# Reshaping a nanobody against prolyl aminopeptidase

Our target, prolyl aminopeptidase: MAEVVTRDGVVEYTFVEGDVSLAPLVFVHGGTGSVATWNRFPRLLAARTGRRALLFSRLGNGFSSPLKAPRTSRYVHEEGQERLPELLDLLGVQRPVVVGHSDGGSMALLYASVRPVEAVVALGPHLYCEESTVRGVRAARTSFDAGGAFAKRVALVHANPRLVVQGWSDVWLSPEFGDWSIEGDVEVEAPVLLIQGDQDEYGSLRQLDAAERVLRGPVRREVIEGGGHYQHMAEEPERLVEIIGAFLAEHADSHAAGKAQV

Our starting nanobody: QVQLVQSGGGLVQAGGSLRLSCAASVRNFSRYDMGWYRQAPGKQRELVADILTDGTTNYADSGKGRFTISRDNAKNTVYLQMNRLKPEDTAVYYCHAFHVLELFSLAWGQGTQVTVSS

Backbone model:
């Protein structure tokens, strides 16, 4: 596990090795996530695609520095359009494939709106706040506050578990955030793969409808029957790896096929 | 959407027993961690017991030795057997489905009142 000093604190990160001639994968975790919470999924995807992969914990999460101030209603924009660009510049990562989960998927779309990417893979992304999202966030906050195995796991993967859960949930549960949307701020021409479970407790498939209305480049939509919000870490992540691998191969082939020959 | 439907509560004399049930409307029930929690008036919701997908069980001290959590994966149901009930066990009991490894919470049940009279 390595560290890099950013303007607002120290970020923990690691690279999975791969072919340096390919655009690297960059994994952007969700609200309660960290490097650790991805489990096997990034290594499986890196192996399937041959790509290098960057995993990191956002400030305030994992073992990265705590935030100096509470998250605001702008935190998704701040992470996607200010902190992620700084991090990738410091690490020499250009034109990545950004793989984001939940609010990390929202951040991936916002990043791609201001910086070049090869593609975006959005796993259960949020385009706007809906009642199912608030309900899921409240259920997780209640679970953390009540103790038990859920709370114990959060404490194992974060230096500041209470700050992680409270900082994230305080924003989503605030009345101000009820009107939150990034639909007007997404300006992505790169290929986007949208993946969501049809039993996602944090958002309806209307999130993907919203994304499709505003995305301007190639878009593929994949709905996982019986899948929930965390399908990328499910017991059998291989299905997601195959879907993503095929998508990336198609768009790498499309880019190469555009070159004149003969 | 996951739904958890609870049954089995009610009024019981001190020293008595109750069995709480929670049926889940979800595919692959065996892949979810389940728990029982309770909330007394004016108190924060607290763990009673949980049972993980690998069979690991955990019990809060307040019910240890008196309460047993179990699950029937074929019926998508989790149970809480409560023996030697005390007036202090009076609370609304909630079942909860989550996935500890993936750090997400699926659902809470609607709650069932347990009242233990002296």
């Amino acid at each position: 596990m390595a560290e890099v000093v950013t303007r607002d604190g120290v970020v923990e990160y690691t690279f999975v090795e791969g072919d340096v001639s390919l655009a690297p994968l960059v994994f952007v975790h969700g609200g309660t996530g960290s490097v650790a919470t991805w489990n096997r999924f990034p290594r499986l995807l890196a192996a399937r695609t041959g790509r290098r992969a960057l995993l990191f914990s956002r400030l305030g999460n994992g073992f990265s520095s705590p935030l100096k101030a509470p998250r605001t209603s702008r935190y998704v924009h701040e992470e996607g359009q200010e902190r992620l660009p700084e991090l990738l510049d410091l690490l020499g990562v250009q034109r990545p494939v950004v793989v984001g989960h939940s609010d990390g998927g929202s951040m991936a779309l916002l990043y791609a709106s201001v910086r070049p990417v090869e593609a975006v893979v959005a796993l259960g992304p949020h385009l706007y706040c809906e009642e199912s999202t608030v309900r899921g966030v409240r259920a997780a906050r209640t679970s953390f506050d009540a103790g038990g195995a859920f709370a114990k796991r959060v404490a194992l993967v974060h230096a500041n578990p209470r700050l992680v859960v409270q900082g994230w949930s305080d924003v989503w549960l605030s009345p101000e955030f009820g009107d939150w949307s990034i639909e007007g701020d997404v300006e992505v021409e790169a290929p986007v793969l949208l993946i969501q479970g049809d039993q996602d407790e944090y958002g309806s498939l209307r999130q993907l409808d919203a994304a499709e209305r505003v995305l301007r480049g190639p878009v593929r939509r994949e709905v996982i029957e019986g899948g929930g919000h965390y399908q990328h870490m499910a017991e059998e992540p291989e299905r997601l790896v195959e879907i993503i691998g095929a998508f990336l191969a198609e768009h790498a082939d499309s880019h190469a096929a555009g070159k004149a020959q003969v | 959407q996951v739904q958890l439907v609870q049954s089995g509560g009610g009024l019981v004399q001190a020293g008595g027993s109750l069995r709480l049930s929670c049926a889940a409307s979800v595919r692959n029930f065996s892949r979810y961690d389940m728990g029982w929690y309770r909330q007394a008036p004016g108190k924060q919701r607290e763990l009673v017991a949980d049972i993980l997908t690998d069979g690991t069980t955990n019990y809060a001290d307040s019910g240890k030795g008196r309460f047993t959590i179990s699950r029937d994966n074929a019926k998508n149901t989790v149970y809480l057997q409560m023996n030697r009930l005390k007036p202090e066990d009076t609370a609304v009991y909630y079942c909860h489905a989550f996935h500890v490894l993936e750090l997400f919470s699926l659902a809470w049940g609607q709650g069932t009142q347990v009242t233990v009279s002296s």

Every structure and binding effect here was computed, and nothing was measured. Residues are numbered sequentially along each chain, without an antibody scheme.

Let's look at the site. The target offered a helical surface, with Ala139, Ser143, Phe150 and the basic Lys152 and Arg153, beside a region holding Tyr202, Tyr230 and the acidic Glu201 and Glu235. The nanobody's framework lay along the helical part, its CDR3 reached across both, and its CDR1 met Glu235. Each variant was made from, and compared with, the best design so far, the incumbent.

## R27Q, R31Y, D50E and F104I

With these four swaps, the binder appeared to bind more tightly in the prediction, and all were carried forward. In CDR2, Glu50 kept aspartate's hydrogen bond to the target's Ala149 backbone and, being longer, also reached Lys152 for a salt bridge. In CDR3, Ile104 traded packing on the target's Glu201 and Tyr230 for Thr32, Tyr202 and His229, adding a backbone hydrogen bond to Tyr202. In CDR1, Tyr31 packed on the target's Glu235 in place of a salt bridge, while position 27 hardly engaged. No swap could be credited alone.

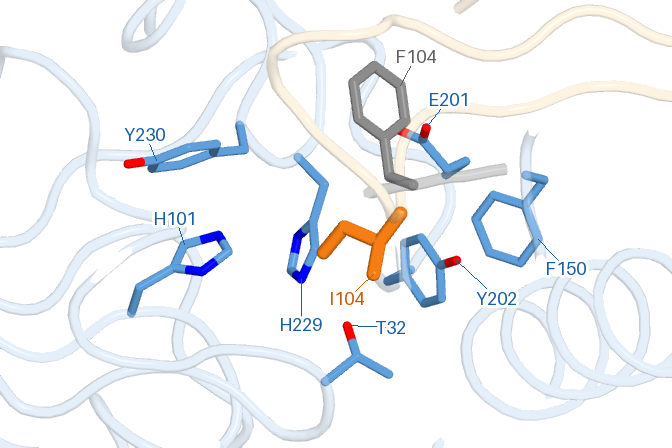
F104I near the target's Thr32, Tyr202 and His229, with the old side chain gray, the new one orange and target residues blue. Each close-up shows one of several predicted models, with close polar atoms joined by dashes; the text follows the consensus of the predictions, so the two can differ.

## D33L, F98L, L101A and L103I

All told, this variant was predicted to bind far more weakly. Leucine at CDR1 position 33 could not keep aspartate's salt bridge to the target's Arg153, a plausible cost. In CDR3, Leu98 preserved phenylalanine's contacts, Ala101 lost the target's Ala234, and Ile103 exchanged the target's Val154 for Val157.

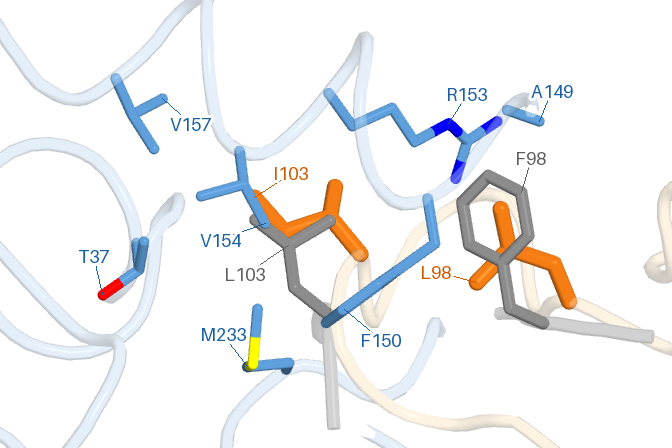
L103I and F98L beside the target's Phe150, Arg153, Val154 and Val157.

## N28M, N58K and F98M

Once the binder acquired these swaps, the modelled complex was much less stable. Met28 in CDR1 gave up asparagine's hydrogen bond to the target's Glu235. Lys58 in CDR2 placed a positive charge near the target's Lys152, which probably repelled it. Met98 touched the same residues as phenylalanine had.

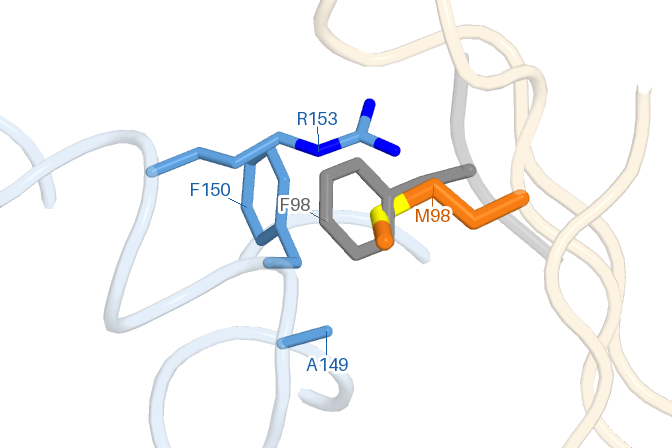
F98M beside the target's Ala149, Phe150 and Arg153.

## Y31R, Y32D, D33P and E102D

With these swaps in place, predicted binding fell sharply. The pose shifted: Arg31 lay against the target's Arg40 instead of Glu235, Asp32 made no steady contact, and Pro33 lost the salt bridge to Arg153. In CDR3, Asp102 still packed on the target's Tyr230, but its negative charge sat close to Glu201 and Glu235, likely an unfavorable neighborhood.

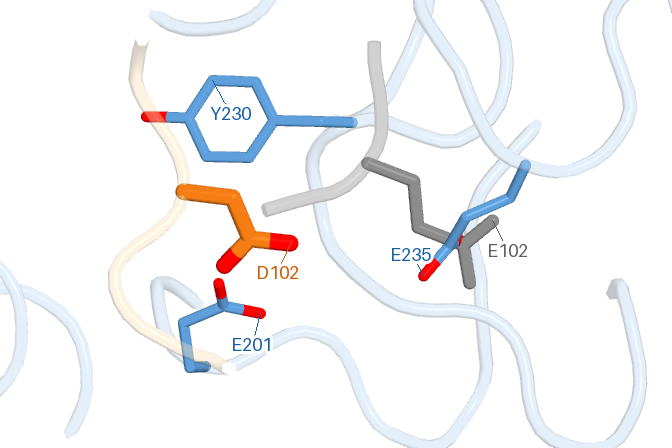
E102D near the target's Glu201, Tyr230 and Glu235, with the old binder laid onto the new pose.

## E102Q and S105N

The binder bearing this CDR3 pair was predicted to stick better than the incumbent, and replaced it. Gln102 kept the target's Tyr230, added packing on Met233 and hydrogen-bonded to that residue's backbone. An amide can donate a hydrogen bond where a carboxylate cannot, and it brings no charge to this acidic region. Position 105 only grazed the target before and after, so glutamine seemed the likelier contributor, though it was not tested alone.

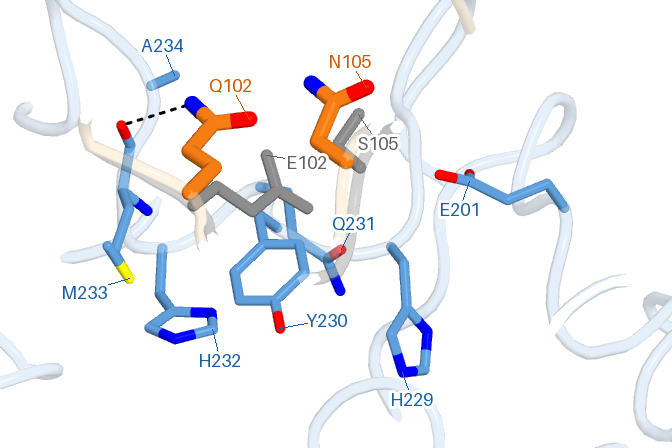
E102Q and S105N near the target's Glu201, Tyr230 and Met233.

## N28E, Y31A, D33P and H96Y

As a result of these swaps, much of the predicted affinity was lost. The variant could not be placed with confidence, so we had no new contacts to read. In the incumbent, Asn28 and Tyr31 had held the target's Glu235, and His96 in CDR3 had hydrogen-bonded to Ser143. Asp33 had only brushed the target's Ala149, though proline there might have strained CDR1.

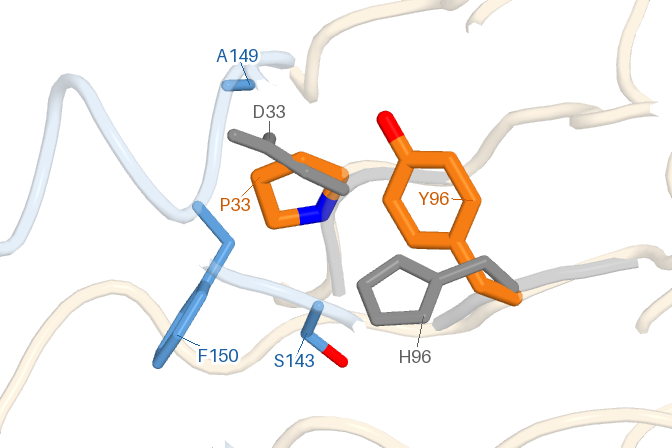
H96Y and D33P near the target's Ser143, Ala149 and Phe150, with the variant laid onto the earlier pose.

## Y31R and L106V

With this pair, the modelled binder appeared to bind far less tightly. Arg31 formed a salt bridge with the target's Glu235, and the shorter Val106 in CDR3 kept Ala139 and Phe150 while exchanging Ala140 for Ser143. Neither change looked damaging locally. Elsewhere, the binder's Gln102 lost its hydrogen bond and Ile104 lost some packing, so the cost may have been indirect.

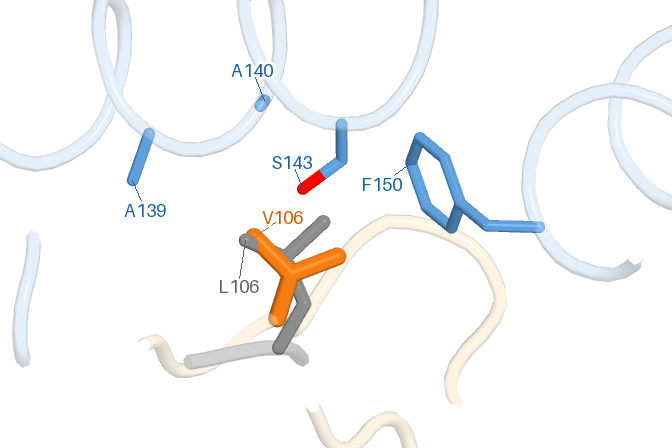
L106V beside the target's Ala139, Ala140, Ser143 and Phe150.

## N28D and L103Q

All told, the N28D and L103Q variant was computed to bind much more weakly. Asp28 replaced a hydrogen bond to the target's Glu235 with a like charge beside it. Leu103 had nestled against the target's Thr32, Phe150, Arg153 and Val154, whereas the polar glutamine lay against Thr37 and Tyr230. Either the repulsion or the vacated nonpolar patch could have hurt.

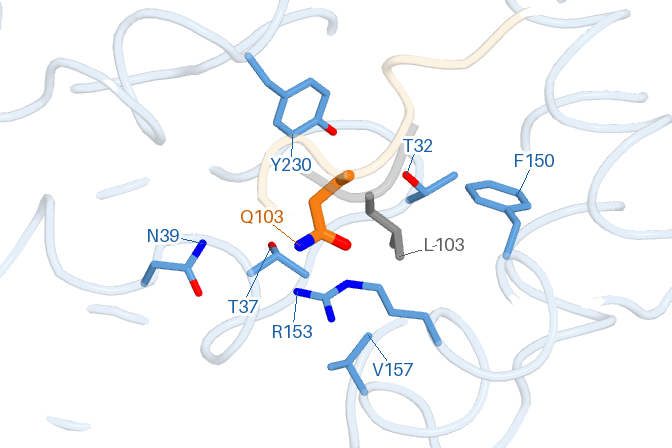
L103Q among the target's Thr37, Phe150, Arg153 and Tyr230.

## L52T, F98Y and L106F

Given these swaps, the predicted complex became far less stable. Position 52 in CDR2 had hardly touched the target, Tyr98 kept phenylalanine's partners, and Phe106 added the target's Ser143 to leucine's. Some packing by the binder's Glu50, His96 and Gln102 disappeared, but the contacts did not really explain so large a drop.

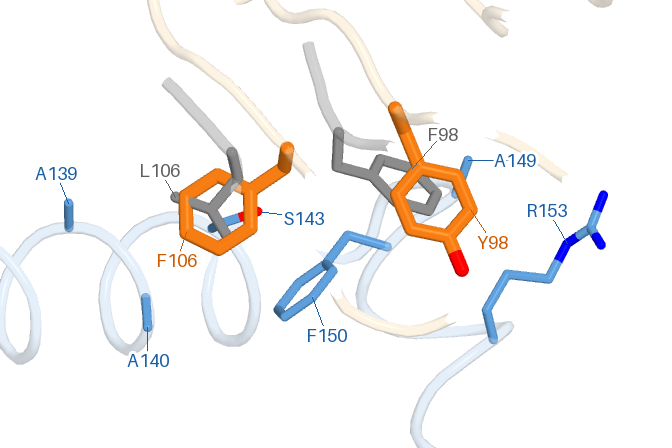
L106F and F98Y near the target's Ala139, Ser143, Phe150 and Arg153.

## F98A, I104G and N105S

With these CDR3 swaps in place, predicted binding rose, and the variant became the incumbent. Ala98 gave up nearly all of phenylalanine's packing on the target's Ala149, Phe150 and Arg153. Gly104 shed isoleucine's packing but kept the backbone hydrogen bond to the target's Tyr202, and Ser105 stayed marginal.

Why would less side chain help? Perhaps the loop settled more easily: the binder's Asp33, Leu101 and Gln102 gained packing on the target's Ala149, Glu235 and Ala234, respectively. Yet Gln102 and Trp108 each lost a hydrogen bond, so that remained a guess.

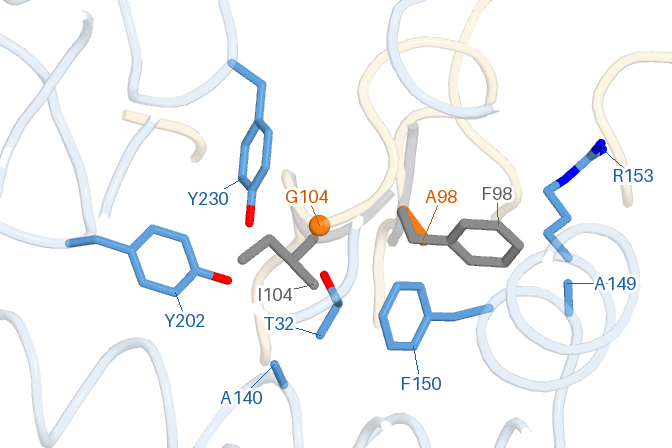
I104G and F98A near the target's Phe150, Arg153 and Tyr202.

## N28T, Y31R and L106V

The binder bearing these swaps was predicted to stick about as well as the incumbent, which stayed. Thr28 packed on the target's Glu235 in place of a hydrogen bond, Arg31 added a salt bridge to it, and Val106 kept all of leucine's partners. Notice that Y31R and L106V had seemed very costly earlier. Their effect apparently depended on the remodelled CDR3, on Thr28, or on both.

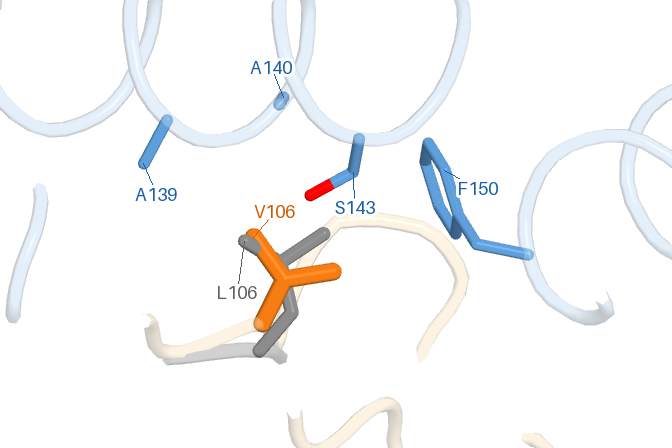
L106V against the target's Ala139, Ala140, Ser143 and Phe150.

## L101I and L106Q

As a result of this pair, predicted affinity was lost. Ile101 kept the backbone hydrogen bond to the target's Asn39 but no longer packed on Glu235. Gln106 hydrogen-bonded to the target's Ser143 while leaving Ala139 and Ala140, probably a poor trade on so nonpolar a surface. The binder's Gly104 also lost its bond to the target's Tyr202.

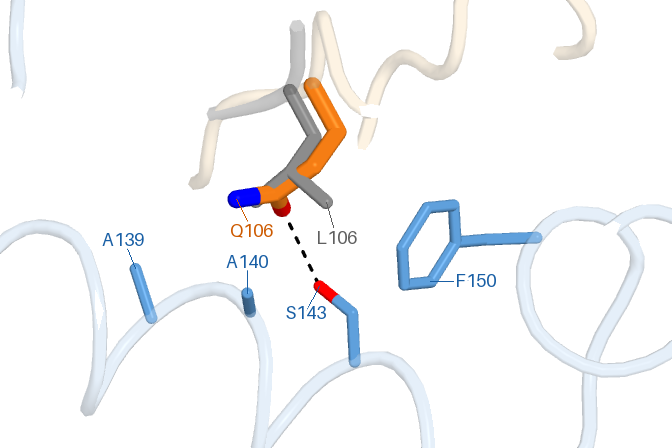
L106Q beside the target's Ala139, Ala140, Ser143 and Phe150.

## Y31L, V100Y, S105R and L106W

With these swaps, the binder appeared to bind much less tightly in the model. Leu31 scarcely reached the target's Glu235, Tyr100 in CDR3 replaced packing on Arg153 with a backbone hydrogen bond, and Arg105 found no steady partner. Trp106 lost the target's Ser143, and its bulk may have displaced the loop, since the binder's Leu101 also let go of the target's Asn39 and Glu235.

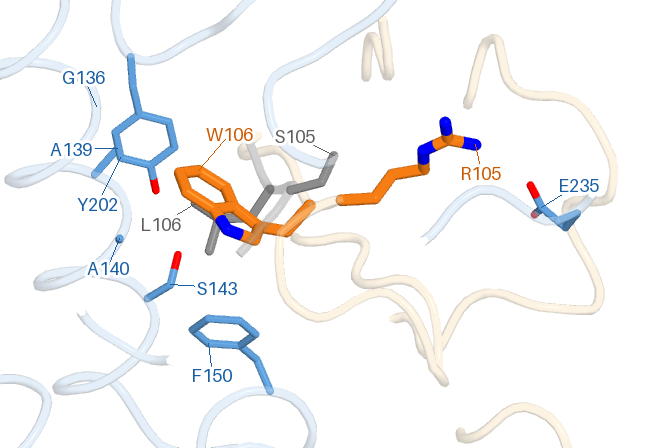
L106W and S105R near the target's Ala139, Ala140, Phe150 and Tyr202.

## D33Y, A98I, V100T and L103E

All told, this variant was expected to bind far more weakly. Tyr33 forfeited the salt bridge to the target's Arg153, and Thr100 kept little of valine's packing there. Glu103 left the target's Phe150 and Val154, a patch presumably ill suited to a charge. Ile98 regained packing on the target's Phe150 and Arg153 without rescuing the design.

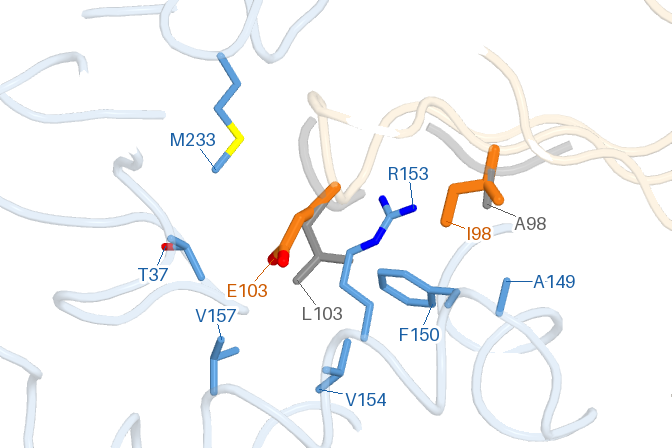
L103E and A98I near the target's Phe150, Arg153, Val154 and Met233.

## E50D and L106P

After the binder acquired this pair, the computed complex was much less stable. No reliable pose emerged, so we could only infer why. Aspartate may have been too short for Glu50's salt bridge to the target's Lys152, and proline may have distorted CDR3 where Leu106 had covered the target's helical surface.

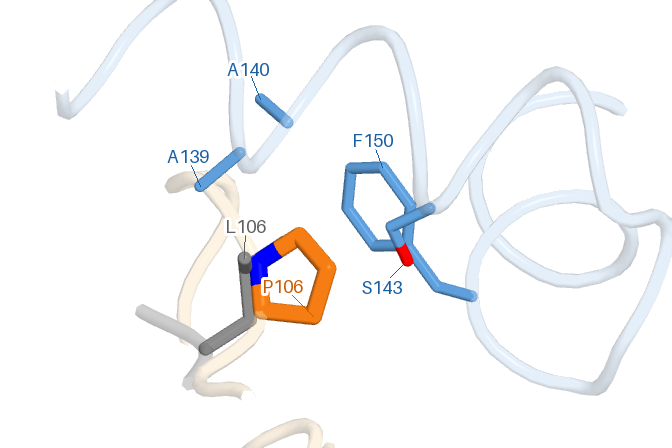
L106P near the target's Ala139, Ser143 and Phe150, with the variant laid onto the earlier pose.

## H96F and A98M

With these swaps in place, predicted binding fell. Phe96 still packed on the target's Ser143 but could not supply histidine's hydrogen bond. Met98 restored packing on the target's Ala149, Phe150 and Arg153, while the binder's Asp33 and Glu50 lost theirs on Ala149. The larger residue may have crowded its neighbors.

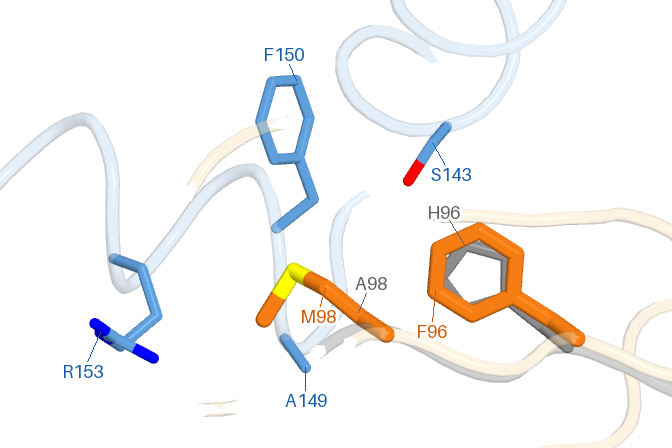
H96F and A98M beside the target's Ser143, Ala149, Phe150 and Arg153.

## D33S, T53N, L101N and L103S

The binder bearing these swaps was predicted to stick far worse than the incumbent. Ser33 lost the salt bridge to the target's Arg153, Asn101 lost the backbone bond to Asn39 and the packing on Glu235, and Ser103 barely reached Phe150 and Val154. Position 53 in CDR2 was peripheral throughout. These small polar residues seemed to give up anchors without supplying new ones.

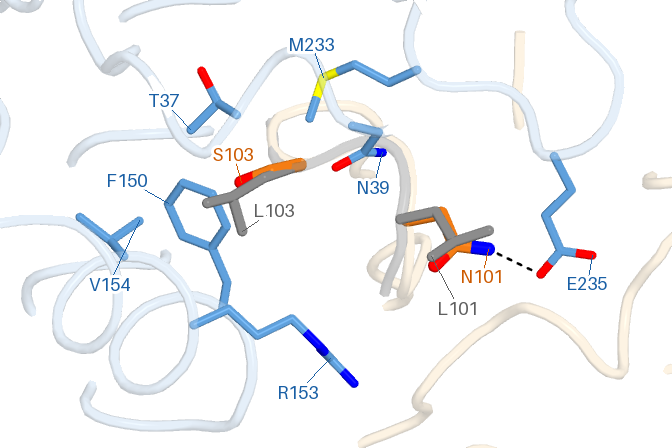
L103S and L101N near the target's Asn39, Phe150, Val154 and Glu235.

## What the target wanted

The best design was the one that emerged from F98A, I104G and N105S: QVQLVQSGGGLVQAGGSLRLSCAASVQNFSYYDMGWYRQAPGKQRELVAEILTDGTTNYADSGKGRFTISRDNAKNTVYLQMNRLKPEDTAVYYCHAAHVLQLGSLAWGQGTQVTVSS

It carried R27Q, R31Y, D50E, F98A, E102Q and F104G relative to the start, and was predicted to bind far better, with a confidently modelled interface.

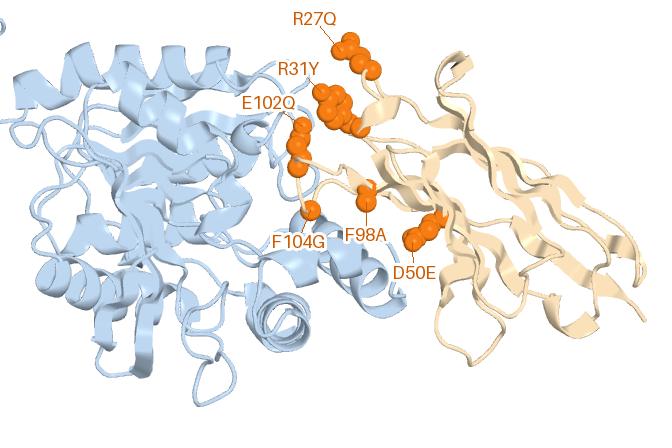
The final complex, with the target pale blue, the binder pale orange and side chains differing from the start as orange spheres.

So what did the predictions favor? Since swaps always came in groups, each preference was an inference. Facing the target's Arg153 and Lys152, they favored acids on the binder: Asp33 and the longer Glu50. Facing its Glu235, Tyr230 and Met233, they favored the neutral Asn28, Tyr31 and Gln102, with Thr28 and Arg31 tolerated together in one setting.

They favored medium aliphatic side chains in CDR3: Leu103 on the target's Phe150 and Val154, Leu106 on its Ala139 and Ala140, and Val100 on its Arg153. The binder's His96 supplied a hydrogen bond to the target's Ser143, while the backbones of Leu101 and Gly104 bonded to its Asn39 and Tyr202. Small residues sufficed at binder positions 98 and 104, and the framework's Tyr37, Arg45 and Trp108 rested on the target's helix.

The predictions disfavored variants with acids near the target's Glu201 and Glu235, or lysine near its Lys152. On the binder, they also argued against removing Asp33, putting polar residues at 103 or 106, and placing an aromatic ring or proline at 106.